User: The target is a post-transcriptional regulator from Bacilli.

Target sequence: MNQSHQYGRFYKQVKPALESKIEEFKIFGYEQVKEKELWDYLTKKKWKKPKEEVQMYEIIADILSAKIGDVMNFTTVEAFKLGDFTLDDEEERKELLK

Starting minibinder: SDEDEDEEEAARRRAAREELREYRREKDEFLERLGRRDPEKAERLERFFNTAEELAESASDVEGLEAAVAAASERLRQAIEEERRRQ

This is the structural model for those sequences.
């Protein structure tokens, strides 16, 4: 897990909220989204400018309100940023263009 | 002034609590409809929706309460839309 983010110190405390959100995604058929993808989206995009005095309930609220579309879009864009236009998956490129 | 800010905060708290009550009504209606078709899914989602009320009860300031209610409402909206998309 990437725990270098300023909010990483709360990771163990908010892990139940992360697990809860991942289970919610599974209920609606998005089993491919894992905790790593959710945490990466939160730390690299949602919390790009973290607060110095954040409350744990603010972090939990952001986790629970995360939209699956935003998480998937971020994950796909990050895959392209790895310089991997050698991806053999034309379908992912079509999803980005929608 | 400080007194105007306190009055504004009190108004925000009342509005957020009213939104929380509205969320509860909408949640119950949604879960009842879903439960007629898929009681196991409705029971699982109920656990996740109840977390929002616990978060709101733990809030120590108006910003925390507003955040908790907004997260709850957004979670419910997402669930309703996903269920509609699936039929």
């Amino acid at each position: 897990m990437n725990q270098s983010h300023q909010y990483g110190r709360f990771y163990k405390q908010v892990k139940p909220a992360l697990e809860s959100k991942i289970e919610e995604f599974k209920i609606f058929g998005y089993e491919q989204v894992k905790e790593k993808e959710l945490w990466d989206y939160l730390t690299k995009k949602k919390w790009k400018k973290p607060k110095e005095e954040v409350q744990m309930y603010e972090i939990i609220a952001d986790i629970l309100s995360a939209k699956i579309g935003d998480v998937m879009n971020f994950t796909t864009v990050e895959a392209f940023k790895l310089g991997d236009f050698t991806l053999d998956d034309e379908e992912e490129r079509k999803e980005l263009l929608k | 002034s400080d007194e105007d800010e306190d009055e504004e905060e009190a108004a925000r708290r009342r509005a957020a609590r009213e939104e929380l009550r509205e969320y509860r009504r909408e949640k119950d209606e949604f879960l009842e409809r879903l439960g007629r078709r898929d009681p196991e899914k409705a029971e699982r989602l109920e656990r996740f929706f109840n977390t929002a009320e616990e978060l709101a009860e733990s809030a120590s300031d108006v910003e925390g309460l507003e955040a908790a209610v907004a997260a709850a409402s957004e979670r419910l909206r997402q669930a309703i839309e996903e269920e509609r998309r699936r039929q």

Model: All structures and binding outcomes here are computed predictions, not experimental measurements.

User: What does A67G do in the binder's third helix?

Model: The predicted effect is negative, so the starting design remains the reference. Neither design docks convincingly, leaving no contacts to explain this. Glycine may make the helix less stable than alanine does.

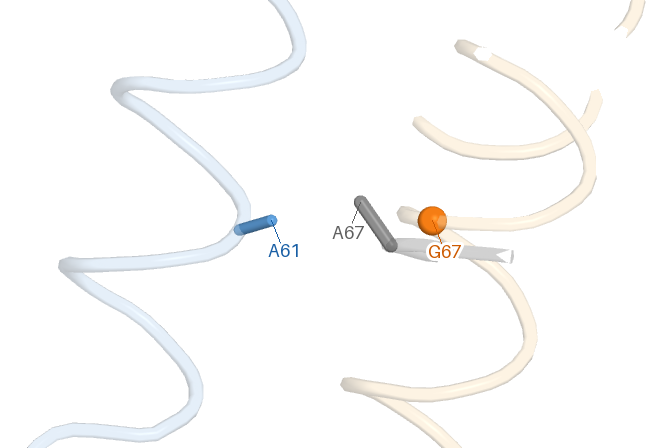
A67G beside target Ala61, with the old side chain gray, the new one orange and the target's residues blue. Only one of the repeated predictions is pictured each time, with dashes for its possible hydrogen bonds; the description keeps to bonds found in a majority of the models.

User: And L55F, in the second helix?

Model: The modelled interaction gets stronger, and this design becomes the reference. The binder now takes up a defined position, with its Phe55 against target Ile60. The larger ring probably reaches this hydrophobic surface better than leucine.

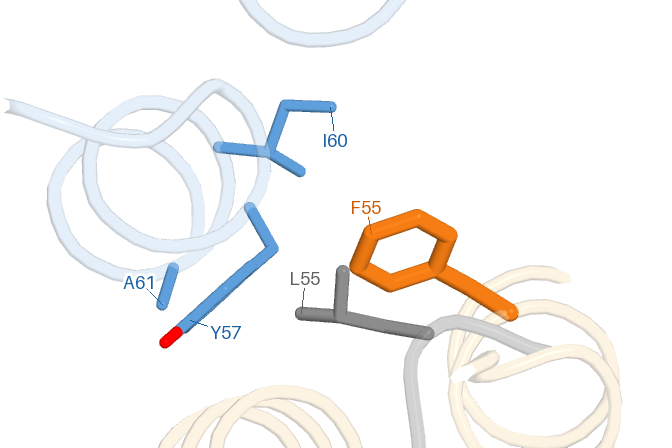
L55F with target Tyr57, Ile60 and Ala61.

User: What about E63D in the third helix?

Model: It is predicted to be neutral, and the reference stays. Binder Glu63 rests against target Tyr57, while the shorter aspartate only grazes it, suggesting that this contact contributes little.

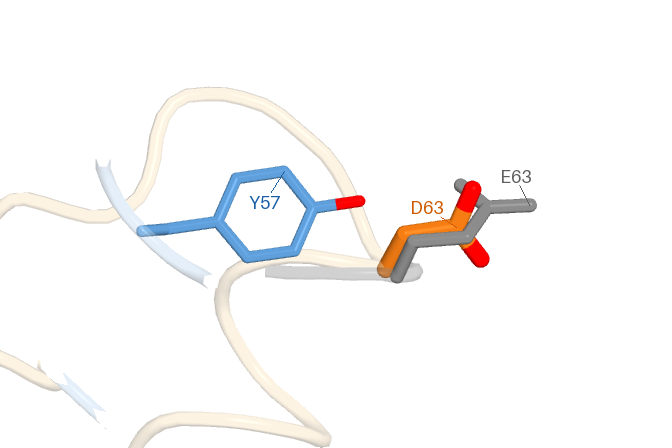
E63D beside target Tyr57.

User: How does Q78D fare, further along that helix?

Model: The modelled interaction gets much weaker, so the edit is dropped. Binder Gln78 hydrogen-bonds to the target's Lys21 and Ser65 backbone and lies against its Lys67. With aspartate there is no reliable docking, perhaps because its side chain is shorter and cannot donate a hydrogen bond.

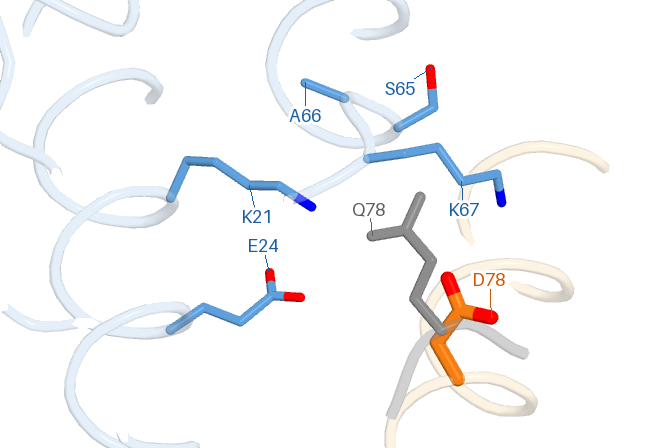
Q78D with target Lys21, Ser65 and Lys67.

User: And Q78K at the same position?

Model: This is predicted to be strongly deleterious, and binder Gln78 stays. The design loses its defined placement. Since both charges fare poorly, the site seems to suit glutamine's neutral amide, which can both donate and accept hydrogen bonds.

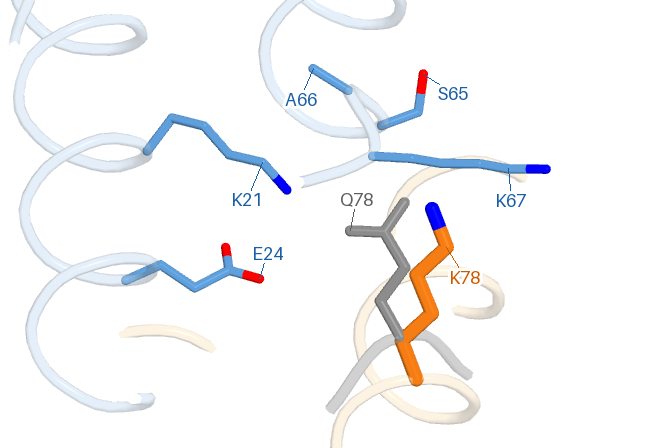
Q78K with target Lys21, Ser65 and Lys67.

User: What happens with A71W and R86H, both in the third helix?

Model: The predicted effect is strongly negative, and neither is kept. In the reference, binder Ala71 touches target Ala61, while binder Arg86 meets target Phe28 and hydrogen-bonds to its backbone. The new design has no dependable binding position. Tryptophan may crowd the interface, or histidine may lack arginine's reach.

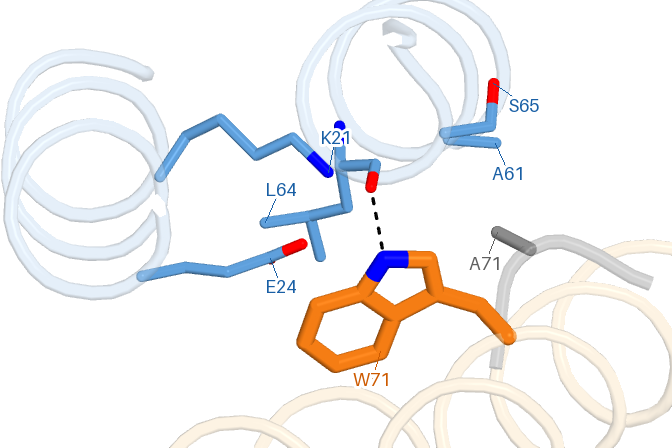
A71W near target Ala61, Leu64 and Ser65.

User: What does L45Y do in the second helix?

Model: It is predicted to be beneficial and joins the reference. Binder Tyr45 contacts target Ile27 and Phe28, as leucine does, but its ring may cover them better. Elsewhere, binder Thr51 gains contact with target Ser20, while binder Glu82 and Glu83 lose theirs with target Tyr30 and Phe28, respectively.

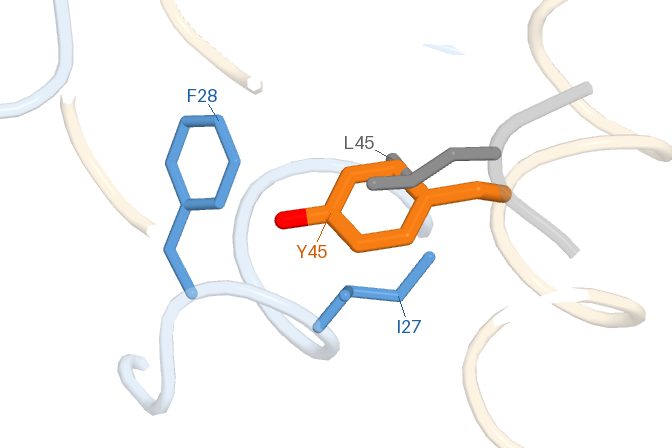
L45Y beside target Ile27 and Phe28.

User: How about F55L with Q78N?

Model: The modelled interaction becomes far weaker, leaving the reference unchanged. There, binder Phe55 sits against target Ala17, Ile60 and Leu64, and binder Gln78 bonds to the target's Ser65 backbone. With the edits, docking becomes uncertain. Removing the ring, shortening the amide or both could be responsible.

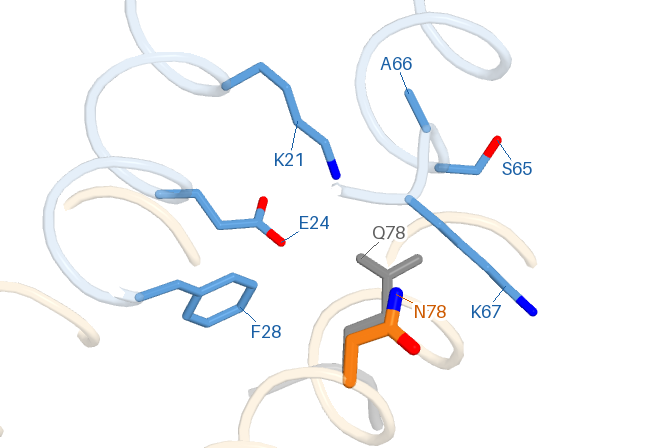
Q78N with target Lys21, Ser65 and Lys67.

User: And R44H in the second helix?

Model: The predicted effect is strongly negative, so binder Arg44 stays. It forms a salt bridge with target Glu23 and leans on target Ile27. The histidine design cannot be placed reliably, plausibly because a shorter, mostly uncharged side chain cannot sustain that bridge.

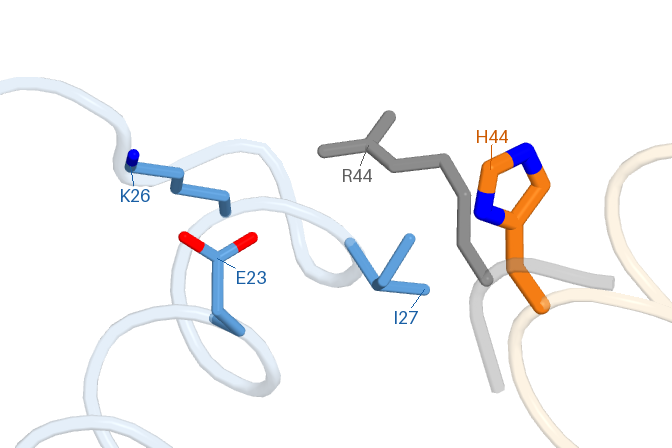
R44H with target Glu23, Lys26 and Ile27.

User: What comes of G64D, early in the third helix?

Model: It is predicted to be highly deleterious and is discarded. Binder Gly64 only brushes target Tyr57, yet aspartate leaves no convincing complex. There may be little room here for a charged side chain.

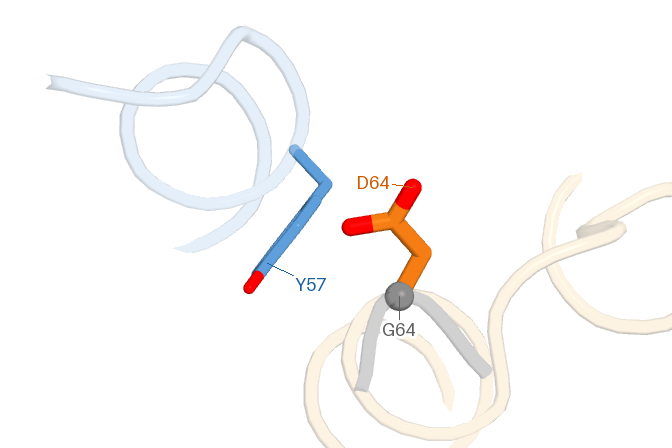
G64D laid onto the earlier design's pose, beside target Tyr57.

User: What about A79L with R86W, late in that helix?

Model: The modelled interaction weakens greatly, and both are dropped. Binder Ala79 and Arg86 each touch target Phe28, and the arginine bonds to its backbone. The edited binder finds no settled position. Extra bulk or loss of that bond could explain it, but the edits are not separated.

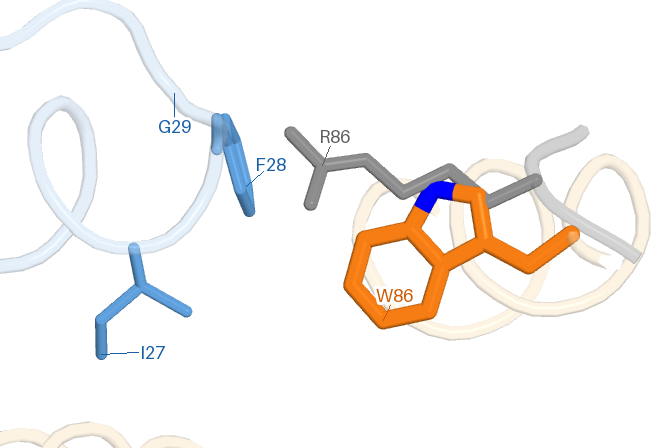
R86W laid onto the earlier design's pose, with target Ile27, Phe28 and Gly29.

User: And A71Y alone?

Model: The predicted effect is strongly negative, so binder Ala71 remains. Its methyl group fits against target Ala61, whereas tyrosine yields no trustworthy docking. Together with the earlier design containing A71W, this suggests a space too tight for a ring.

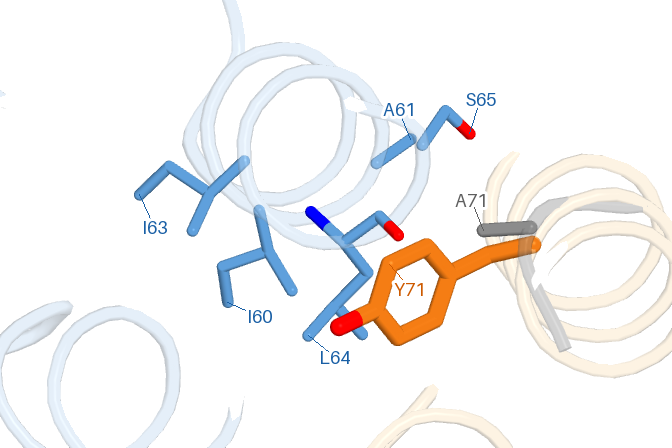
A71Y laid onto the earlier design's pose, near target Ile60, Ala61 and Leu64.

User: How do F48V and E63D fare together?

Model: The modelled interaction gets much stronger, and both enter the reference. In the second helix, binder Phe48 contacts target Glu24 and Ile27. Valine instead meets target Glu23 and Glu24, and its backbone hydrogen-bonds to target Ser20. Binder Asp63 keeps the contact with target Tyr57, and binder Gln78 gains a bond to the target's Ala66 backbone.

Since E63D alone is neutral in an earlier design, F48V is the likelier cause, perhaps because a smaller side chain lets the helices sit closer.

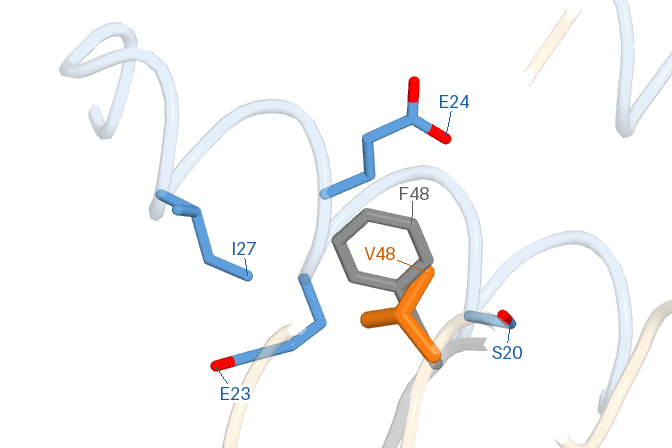
F48V with target Ser20, Glu23, Glu24 and Ile27.

User: What about K41L, V48Q and R75P?

Model: This combination is predicted to be deleterious, and the reference stands. Binder Arg75, in the third helix, hydrogen-bonds to target Ser20 and forms a salt bridge with target Glu24. Proline only skims target Glu24 and Leu64 and may distort the helix.

In the second helix, binder Leu41 retains little of lysine's contact with target Ile27. Binder Gln48 hydrogen-bonds to target Ser20, but binder Thr51 loses its own bond there. No single edit can be blamed.

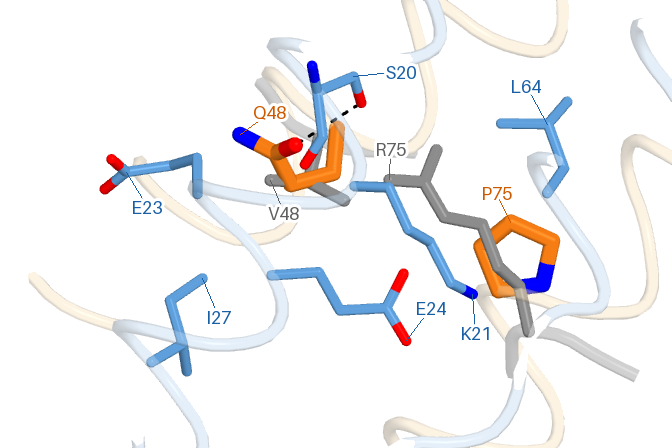
V48Q and R75P with target Ser20, Glu23, Glu24 and Leu64.

User: And E18A, A68L and R75L?

Model: The predicted effect is positive, and all three join the reference. Binder position 18, in the first helix, has no lasting target contact either way. Binder Leu68 reaches target Tyr57, Ile60 and Ala61, where alanine makes no consistent contact. Binder Leu75 gives up arginine's polar bonds and lies against target Glu24 and Leu64, also removing a positive charge near target Lys21.

Binder Phe55 trades target Tyr57 and Ala61 for Pro16 and Ala17, and binder Thr51 loses its hydrogen bond to target Ser20. Broader hydrophobic contact plausibly outweighs the lost bonds, though each edit's share is unknown.

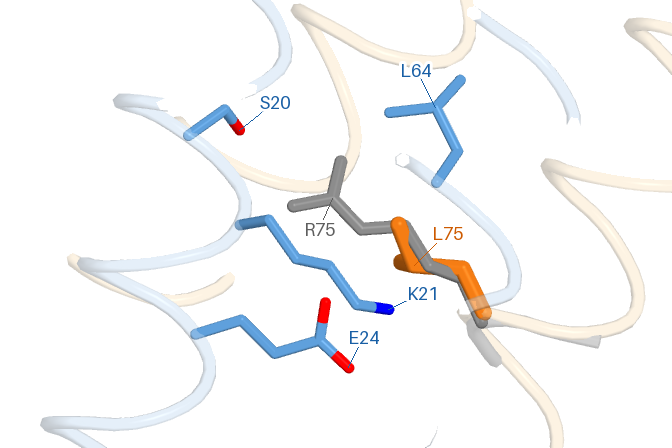
R75L with target Ser20, Lys21, Glu24 and Leu64.

User: What do Y45R and R86E do?

Model: The modelled interaction gets weaker, so neither is kept. Binder Arg45 still touches target Ile27 but lacks tyrosine's contact with target Phe28, and binder Glu86 loses the bond to that residue's backbone. Binder Glu74 and Gln78 also lose contacts around target Ser65 and Lys67. Either edit may loosen this end of the interface.

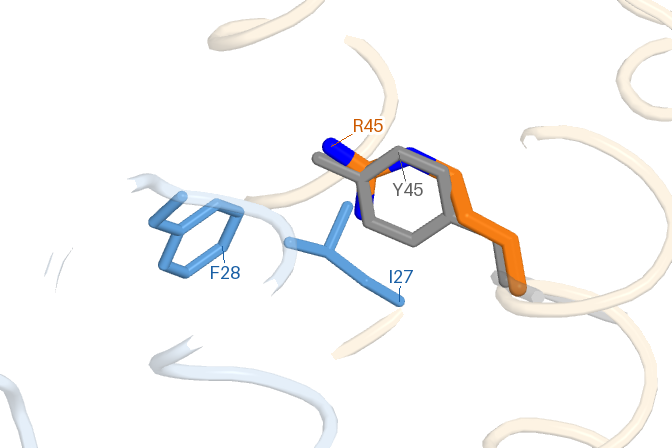
Y45R beside target Ile27 and Phe28.

User: Which design comes out best, and what does this target want?

Model: The best carries E18A, L45Y, F48V, L55F, E63D, A68L and R75L. Its predicted interaction is far stronger than the starting design's, with a confidently modelled interface.

Final sequence: SDEDEDEEEAARRRAARAELREYRREKDEFLERLGRRDPEKAERYERVFNTAEEFAESASDVDGLEALVAAASELLRQAIEEERRRQ

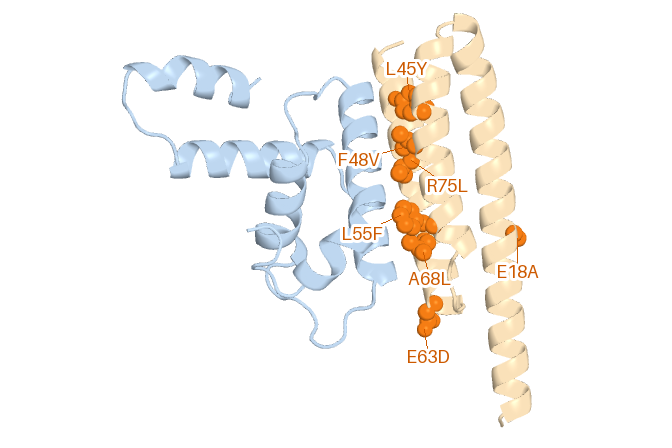
The final complex, with the target pale blue, the binder pale orange and side chains that differ from the start as orange spheres.

The predictions favor hydrophobic contact from the binder's second and third helices. Aromatic rings suit binder position 45, against target Ile27 and Phe28, and position 55, against target Pro16, Ala17 and Ile60. Combined edits also support a compact valine at binder position 48 and leucines at 68 and 75.

Around this core, they favor keeping binder Arg44 paired with target Glu23 and binder Gln78 bonded to the target's Ser65 backbone. Binder Arg86 appears useful at the target's Phe28 backbone, though it is never changed alone.

On the binder, they disfavor histidine at 44, aspartate at 64, glycine at 67, large rings at 71, either charge at 78 and, less certainly, proline at 75.